Researcher: The target is an IclR family transcriptional regulator C-terminal domain-containing protein.

Target sequence: MPLSRTGIGKALLLDTPERWEATFDSESPVEQATHQTKEAFLSRMKTYASEGIALDLEDNEPGIRCVAAPIRDGSGQIIAAIIMSATNPYMLDERMKALKSVMGSTAAQISRKLGYSGKTF

Starting minibinder: LYKELASVPADPDELVEVELKYGGKTVNVTIDPDEDEKLAKKYKKNNGKPSPFGLKFFALEKEANKIDVKIKKVKKSQ

Modeller: Every structure and binding outcome here comes from prediction, not measurement.

Researcher: Do the binder replacements A10S and L39Y cost us anything in binding?

Modeller: No cost; predicted binding holds about level. S10 touches target M84 as alanine does. Y39 keeps target R95 and trades E94 for Y90, while binder Y43 loses that tyrosine, so the exchanges may cancel. The starting design remains the running best.

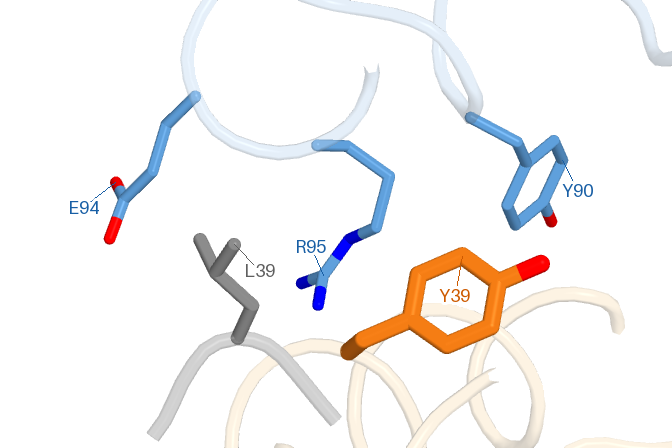
L39Y beside target Y90, E94 and R95, with the old side chain gray, the new one orange and target residues blue. These views use one predicted model apiece and draw its polar contacts as dashes; only those that persist from model to model count as bonds in the text.

Researcher: Can you tell me whether Y2W, L20Y, P52I and K56L improve or worsen binding?

Modeller: They worsen the prediction greatly. In the running best, these positions meet the target's N-terminal region, L114, Y90 and the I83 backbone, respectively. The mutant cannot be placed reliably, so its contacts offer no explanation.

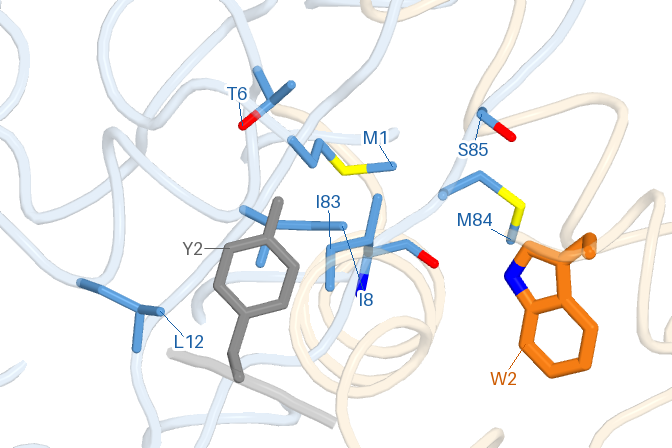
Y2W overlaid on the earlier pose, near target M1, I8 and L12.

Researcher: Do V29N, L39N, F57W and A59Y weaken or strengthen the grip?

Modeller: They sharply weaken the predicted grip. N29 gains hydrogen bonds to target Q109 and K113, but N39 loses steady contact. W57 reaches target I110 and Y59 meets A80, while binder L55 loses target M103 and binder L60 loses its backbone bond to target I79. The larger rings may disturb the pairing of binder and target strands.

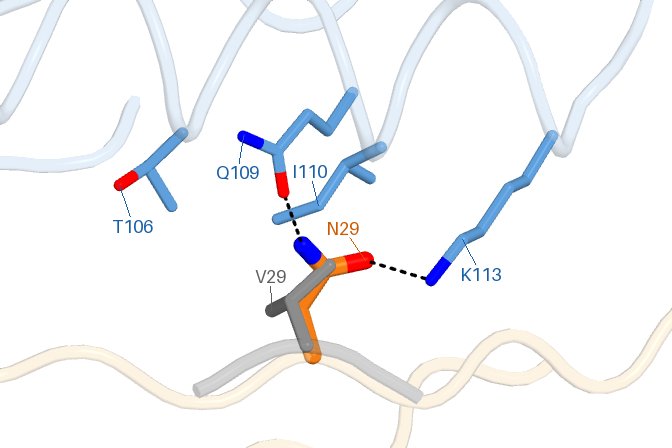
V29N among target T106, Q109, I110 and K113.

Researcher: Is there a binding cost to K56S with E63Y?

Modeller: No, predicted binding improves, and this becomes the running best. S56 retains the backbone hydrogen bond to target I83, which needs no long side chain. Y63 lies against target Q77 as well as I79, and binder A59 settles against target A80. The ring's broader surface may help, though neither replacement is tested alone.

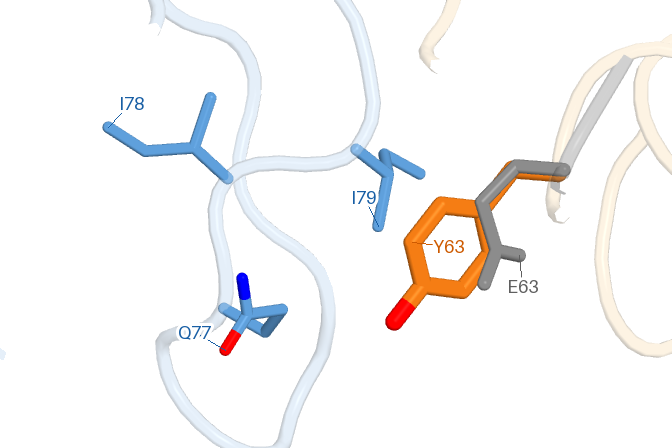
E63Y beside target Q77, I78 and I79.

Researcher: Do Y2R, L20F, V27P and D34T improve or worsen binding?

Modeller: Neither; the prediction looks neutral, so they are not kept. R2 hydrogen-bonds to target M1, P2 and T6 but leaves I8. F20 extends from target L114 to I71, I79, A80 and I110, and P27 preserves valine's contacts. T34 gives up the salt bridge to target R95, perhaps offsetting the added packing.

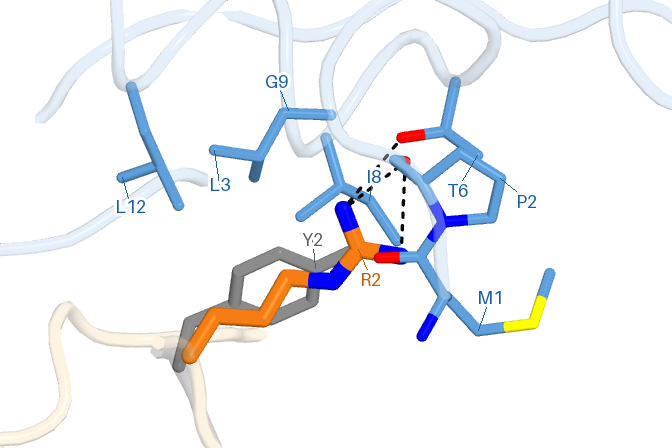
Y2R near target M1, P2, L3, T6 and L12.

Researcher: Is the grip weaker or stronger with A10F, L20I, Y22M and F53S?

Modeller: The modelled grip is essentially unchanged, and the running best stays. S53 exchanges packing against target A86, Y90 and R95 for a hydrogen bond to R95. F10 still meets target M84, I20 shifts from target L114 to I110, and M22 keeps target I79 and L114 without D73.

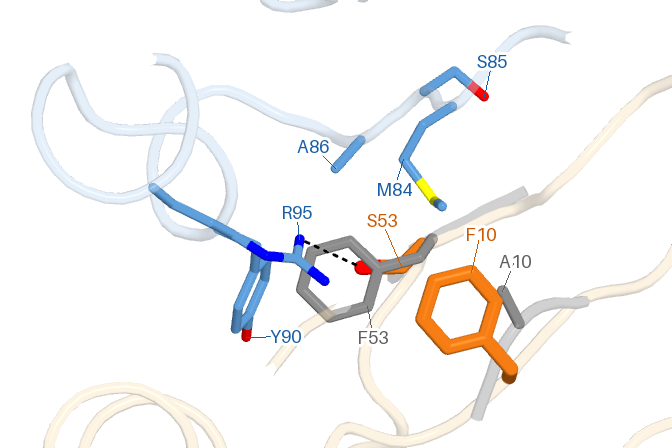
F53S and A10F with target M84, A86, Y90 and R95.

Researcher: Do Y22I, V27T, V29I and F58L cost us any binding?

Modeller: Yes, the predicted loss is large, and no dependable pose emerges. The original residues at 22, 27 and 29 cover the target helix around I110 and L114, while binder F58 covers target I8 and I83. Removing two rings and adding a hydroxyl may undermine this hydrophobic packing.

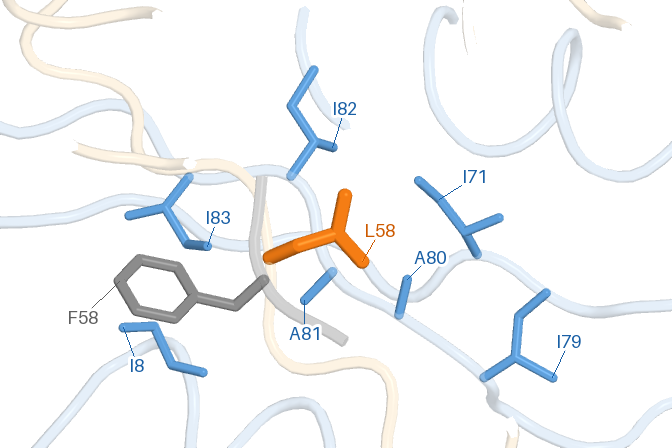
F58L overlaid on the earlier pose, near target I8, A81 and I83.

Researcher: Can you tell me whether Y2E, Y22I, V27Q and Y43H improve or worsen binding?

Modeller: They make predicted binding much worse. E2 retains only target M1, losing P2, L3, I8 and L12. Likewise, I22 keeps only target L114, and Q27 only target K113. H43 adds target R95, apparently too little to make up for so much lost nonpolar contact.

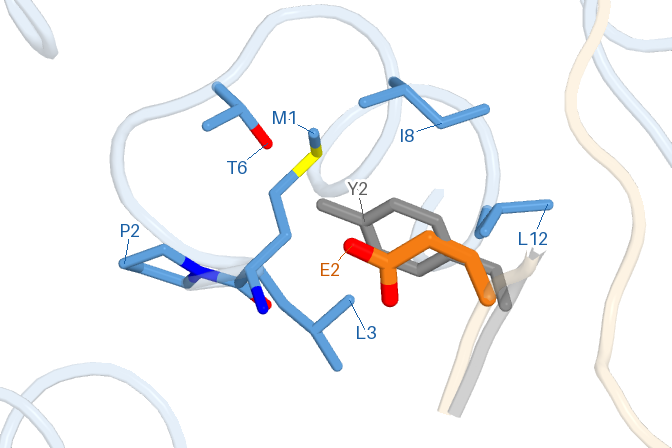
Y2E near target M1, L3, I8 and L12.

Researcher: Do Y43W, G54T, F57I and L60A loosen or tighten the grip?

Modeller: They tighten the predicted grip, and all four enter the running best. Packing actually shrinks: W43 only grazes target Y90, I57 loses target I71, and A60 loses target L12. T54 and A60 preserve backbone bonds to target S85 and I79, and binder Y22 gains a hydrogen bond to target D73. The contacts do not fully explain the gain.

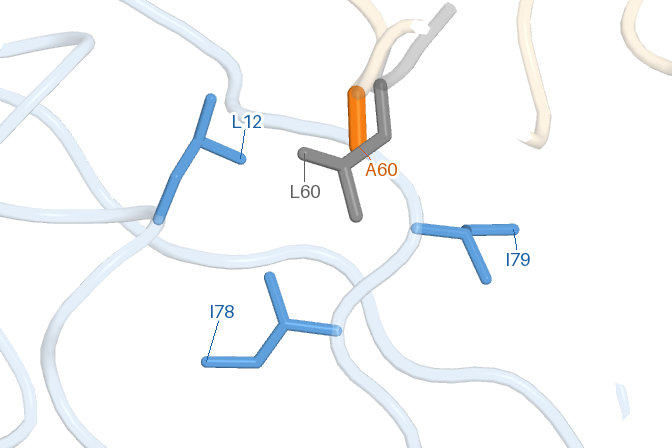
L60A beside target L12, I78 and I79.

Researcher: Do we give up any binding with Y2K and I57P?

Modeller: Yes, predicted binding falls. K2 bonds to the backbone of target M1 but loses L3 and L12. P57 scarcely reaches target I82, where isoleucine rests. Proline restricts the backbone and lacks an amide hydrogen, so it may suit this paired strand poorly.

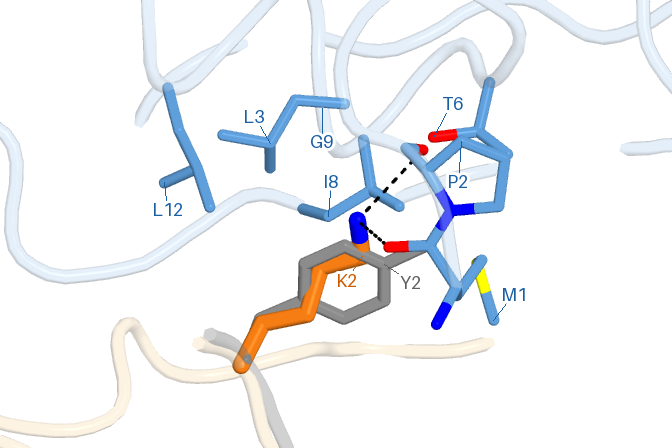
Y2K near target M1, L3, I8 and L12.

Researcher: Is binding better or worse with Y2F and P50I?

Modeller: Far worse in the prediction, with no trustworthy placement. Binder Y2 normally sits against target M1, L3, I8 and L12, whereas binder P50 just brushes target Y90. Phenylalanine removes only a hydroxyl, and replacing proline could alter the loop, but the cause is unresolved.

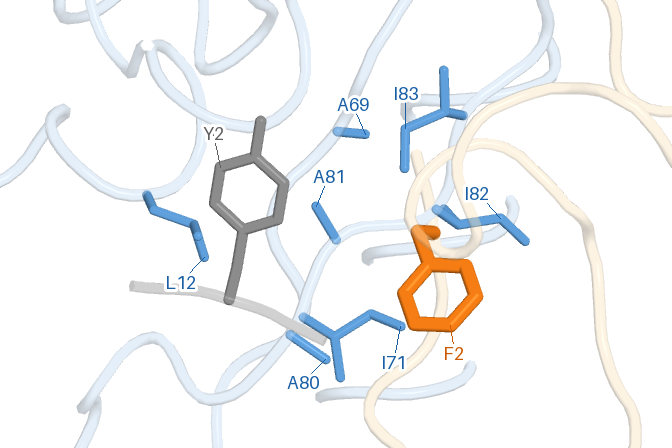
Y2F overlaid on the earlier pose, with target L12, I71, I82 and I83.

Researcher: Do V27Q, P52V, I57L and I67M weaken or strengthen the hold on the target?

Modeller: They are predicted to weaken it severely. The original residues touch the target's I110 region, Y90, I82 and I79, respectively. Polar glutamine may fit the first patch badly, but the mutant's pose is too uncertain to show that.

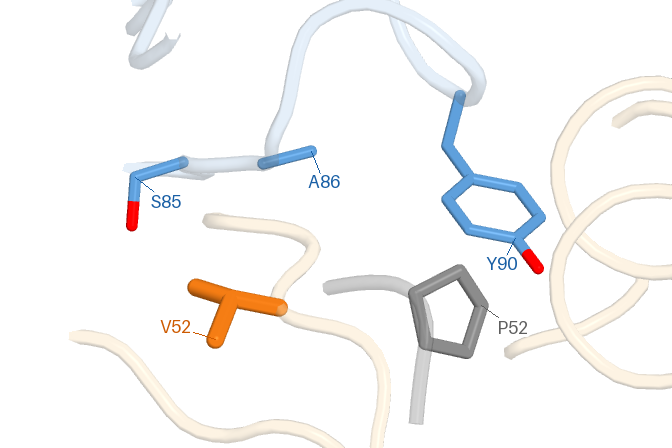
P52V overlaid on the earlier pose, near target S85, A86 and Y90.

Researcher: Does combining Y22K, I31W, D36W and S56I cost us binding?

Modeller: Yes, computed binding drops steeply, and the complex has no reliable arrangement. The replacements remove the ring lying on target I79 and L114 and an acid paired with target R95, and add bulk beside target T106. Any of these could contribute.

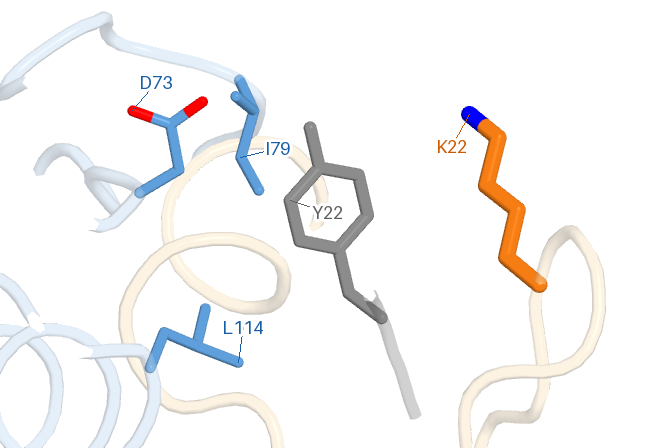
Y22K overlaid on the earlier pose, near target D73, I79 and L114.

Researcher: Do I57F and A60D improve or worsen binding?

Modeller: Neither; predicted binding is similar, and the running best stands. F57 regains target I71 without evident benefit. D60 keeps the bond to target I79, probably tolerated because that bond uses the main chain.

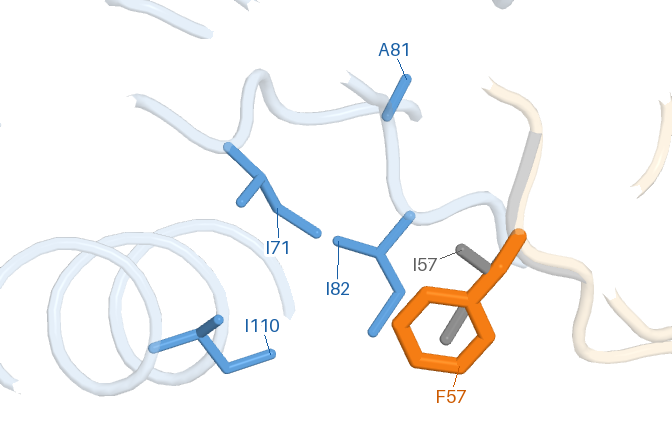
I57F among target I71, A81, I82 and I110.

Researcher: Would D34E with F58H weaken or strengthen the grip?

Modeller: The expected grip hardly changes, so neither is carried forward. E34 preserves the charge and the salt bridge to target R95. H58 still presents a flat ring to target I8 and I83 and keeps the backbone bond to A81.

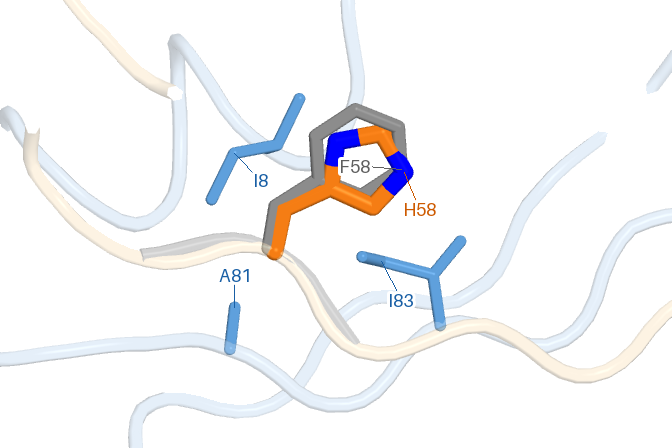
F58H beside target I8, A81 and I83.

Researcher: Is any binding lost with L1V, V27N, P33D and Y63W?

Modeller: Yes, a great deal, by prediction. V1 still touches target L3, and W63 adds target Q77. D33 forms a salt bridge to target R95 as binder D34 loses its own. N27 leaves target I110 and L114, again suggesting that polar side chains suit this spot poorly.

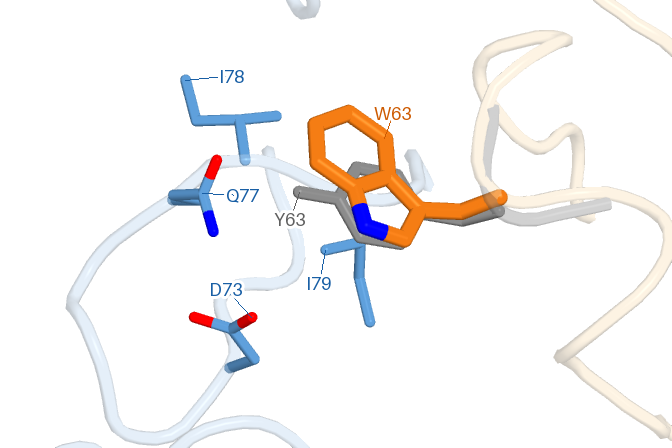
Y63W near target D73, Q77 and I79.

Researcher: Can you tell me whether L1Q with L39N improves or worsens binding?

Modeller: It improves predicted binding and becomes the running best. Q1 keeps target L3. N39 touches target Y90 as leucine does and adds a hydrogen bond to its backbone, while binder K42 bonds to the backbone of target P89. These bonds may explain the gain. L39N makes no steady contact in the earlier mutant containing it, so its surroundings seem to matter.

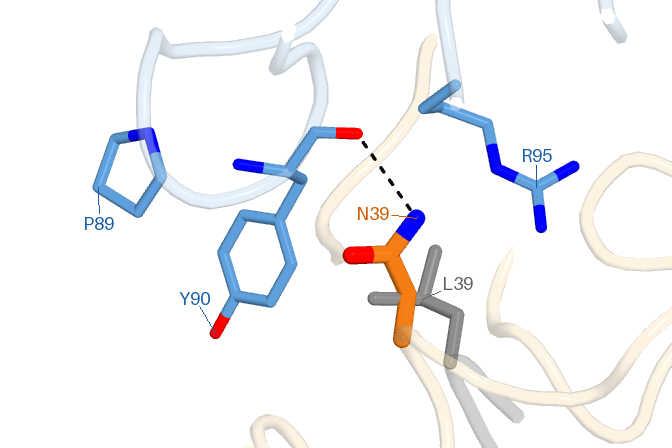
L39N beside target P89, Y90 and R95.

Researcher: Do Y2Q and K49V weaken or strengthen the grip?

Modeller: They weaken the modelled grip. Q2 keeps only target L12, losing M1, P2, L3 and I8, and binder N39 lets go of target Y90. Position 49 has no stable contact either way, making the missing tyrosine the likelier cause.

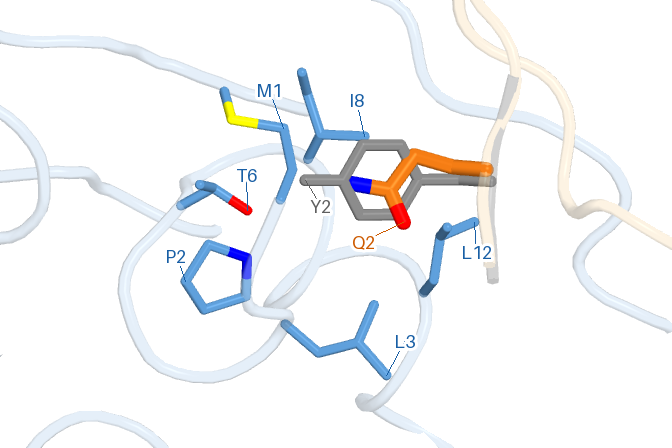
Y2Q near target M1, P2, L3, I8 and L12.

Researcher: Do D34E, K49R, L55D and F58Y cost us anything?

Modeller: Yes, predicted binding declines. E34 and Y58 preserve their contacts, and R49 stays free of the target. D55 keeps target M84 but loses I82 and M103, plausibly because a charge is costly to bury there. The bonds from binder N39 and K42 also disappear.

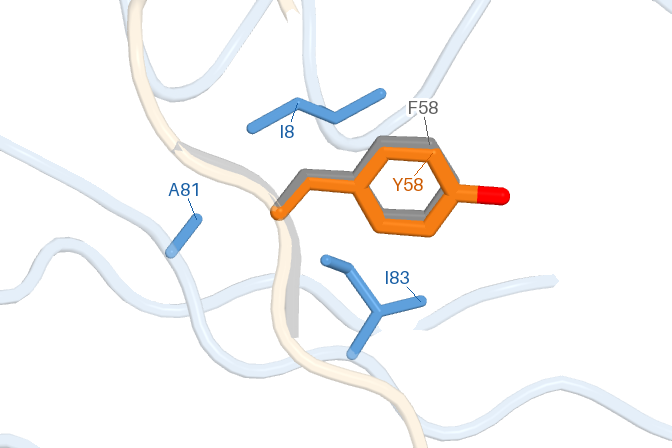
F58Y beside target I8, A81 and I83.

Researcher: Which design is best overall?

Modeller: The one carrying L1Q, L39N, Y43W, G54T, K56S, F57I, L60A and E63Y. It is predicted to bind far better than the start, with a confidently modelled interface.

Its sequence: QYKELASVPADPDELVEVELKYGGKTVNVTIDPDEDEKNAKKWKKNNGKPSPFTLSIFAAEKYANKIDVKIKKVKKSQ

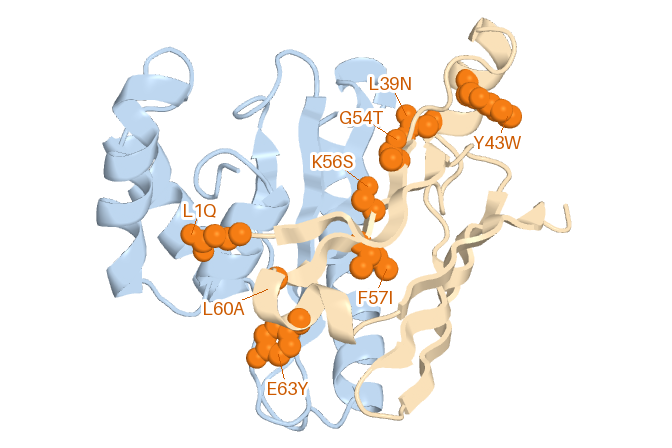
The final complex, with the target pale blue, the binder pale orange and side chains changed from the start as orange spheres.

Researcher: What does this target want from a binder?

Modeller: The predictions favor a paired strand, with binder positions 54, 56, 58 and 60 making backbone bonds to target S85, I83, A81 and I79. Small side chains suffice at 56 and 60, while hydrophobic residues at 55 and 57 and a ring at 58 cover the target's nonpolar surface.

Around that strand, they favor binder Y2 against the target's N-terminal region, though arginine is tolerated in one combination, tyrosines at 22 and 63 beside target I79, and a compact nonpolar residue at 27 against target I110 and L114. Polar groups fit where they have partners: binder acids at 34 and 36 by target R95, and binder N39 and K42 by the backbone of target Y90 and P89.

They argue against polar residues at 27, an acid at 55, proline at 57, and very large rings at 57 and 59 together. Every mutant combines replacements, so these preferences remain inferences.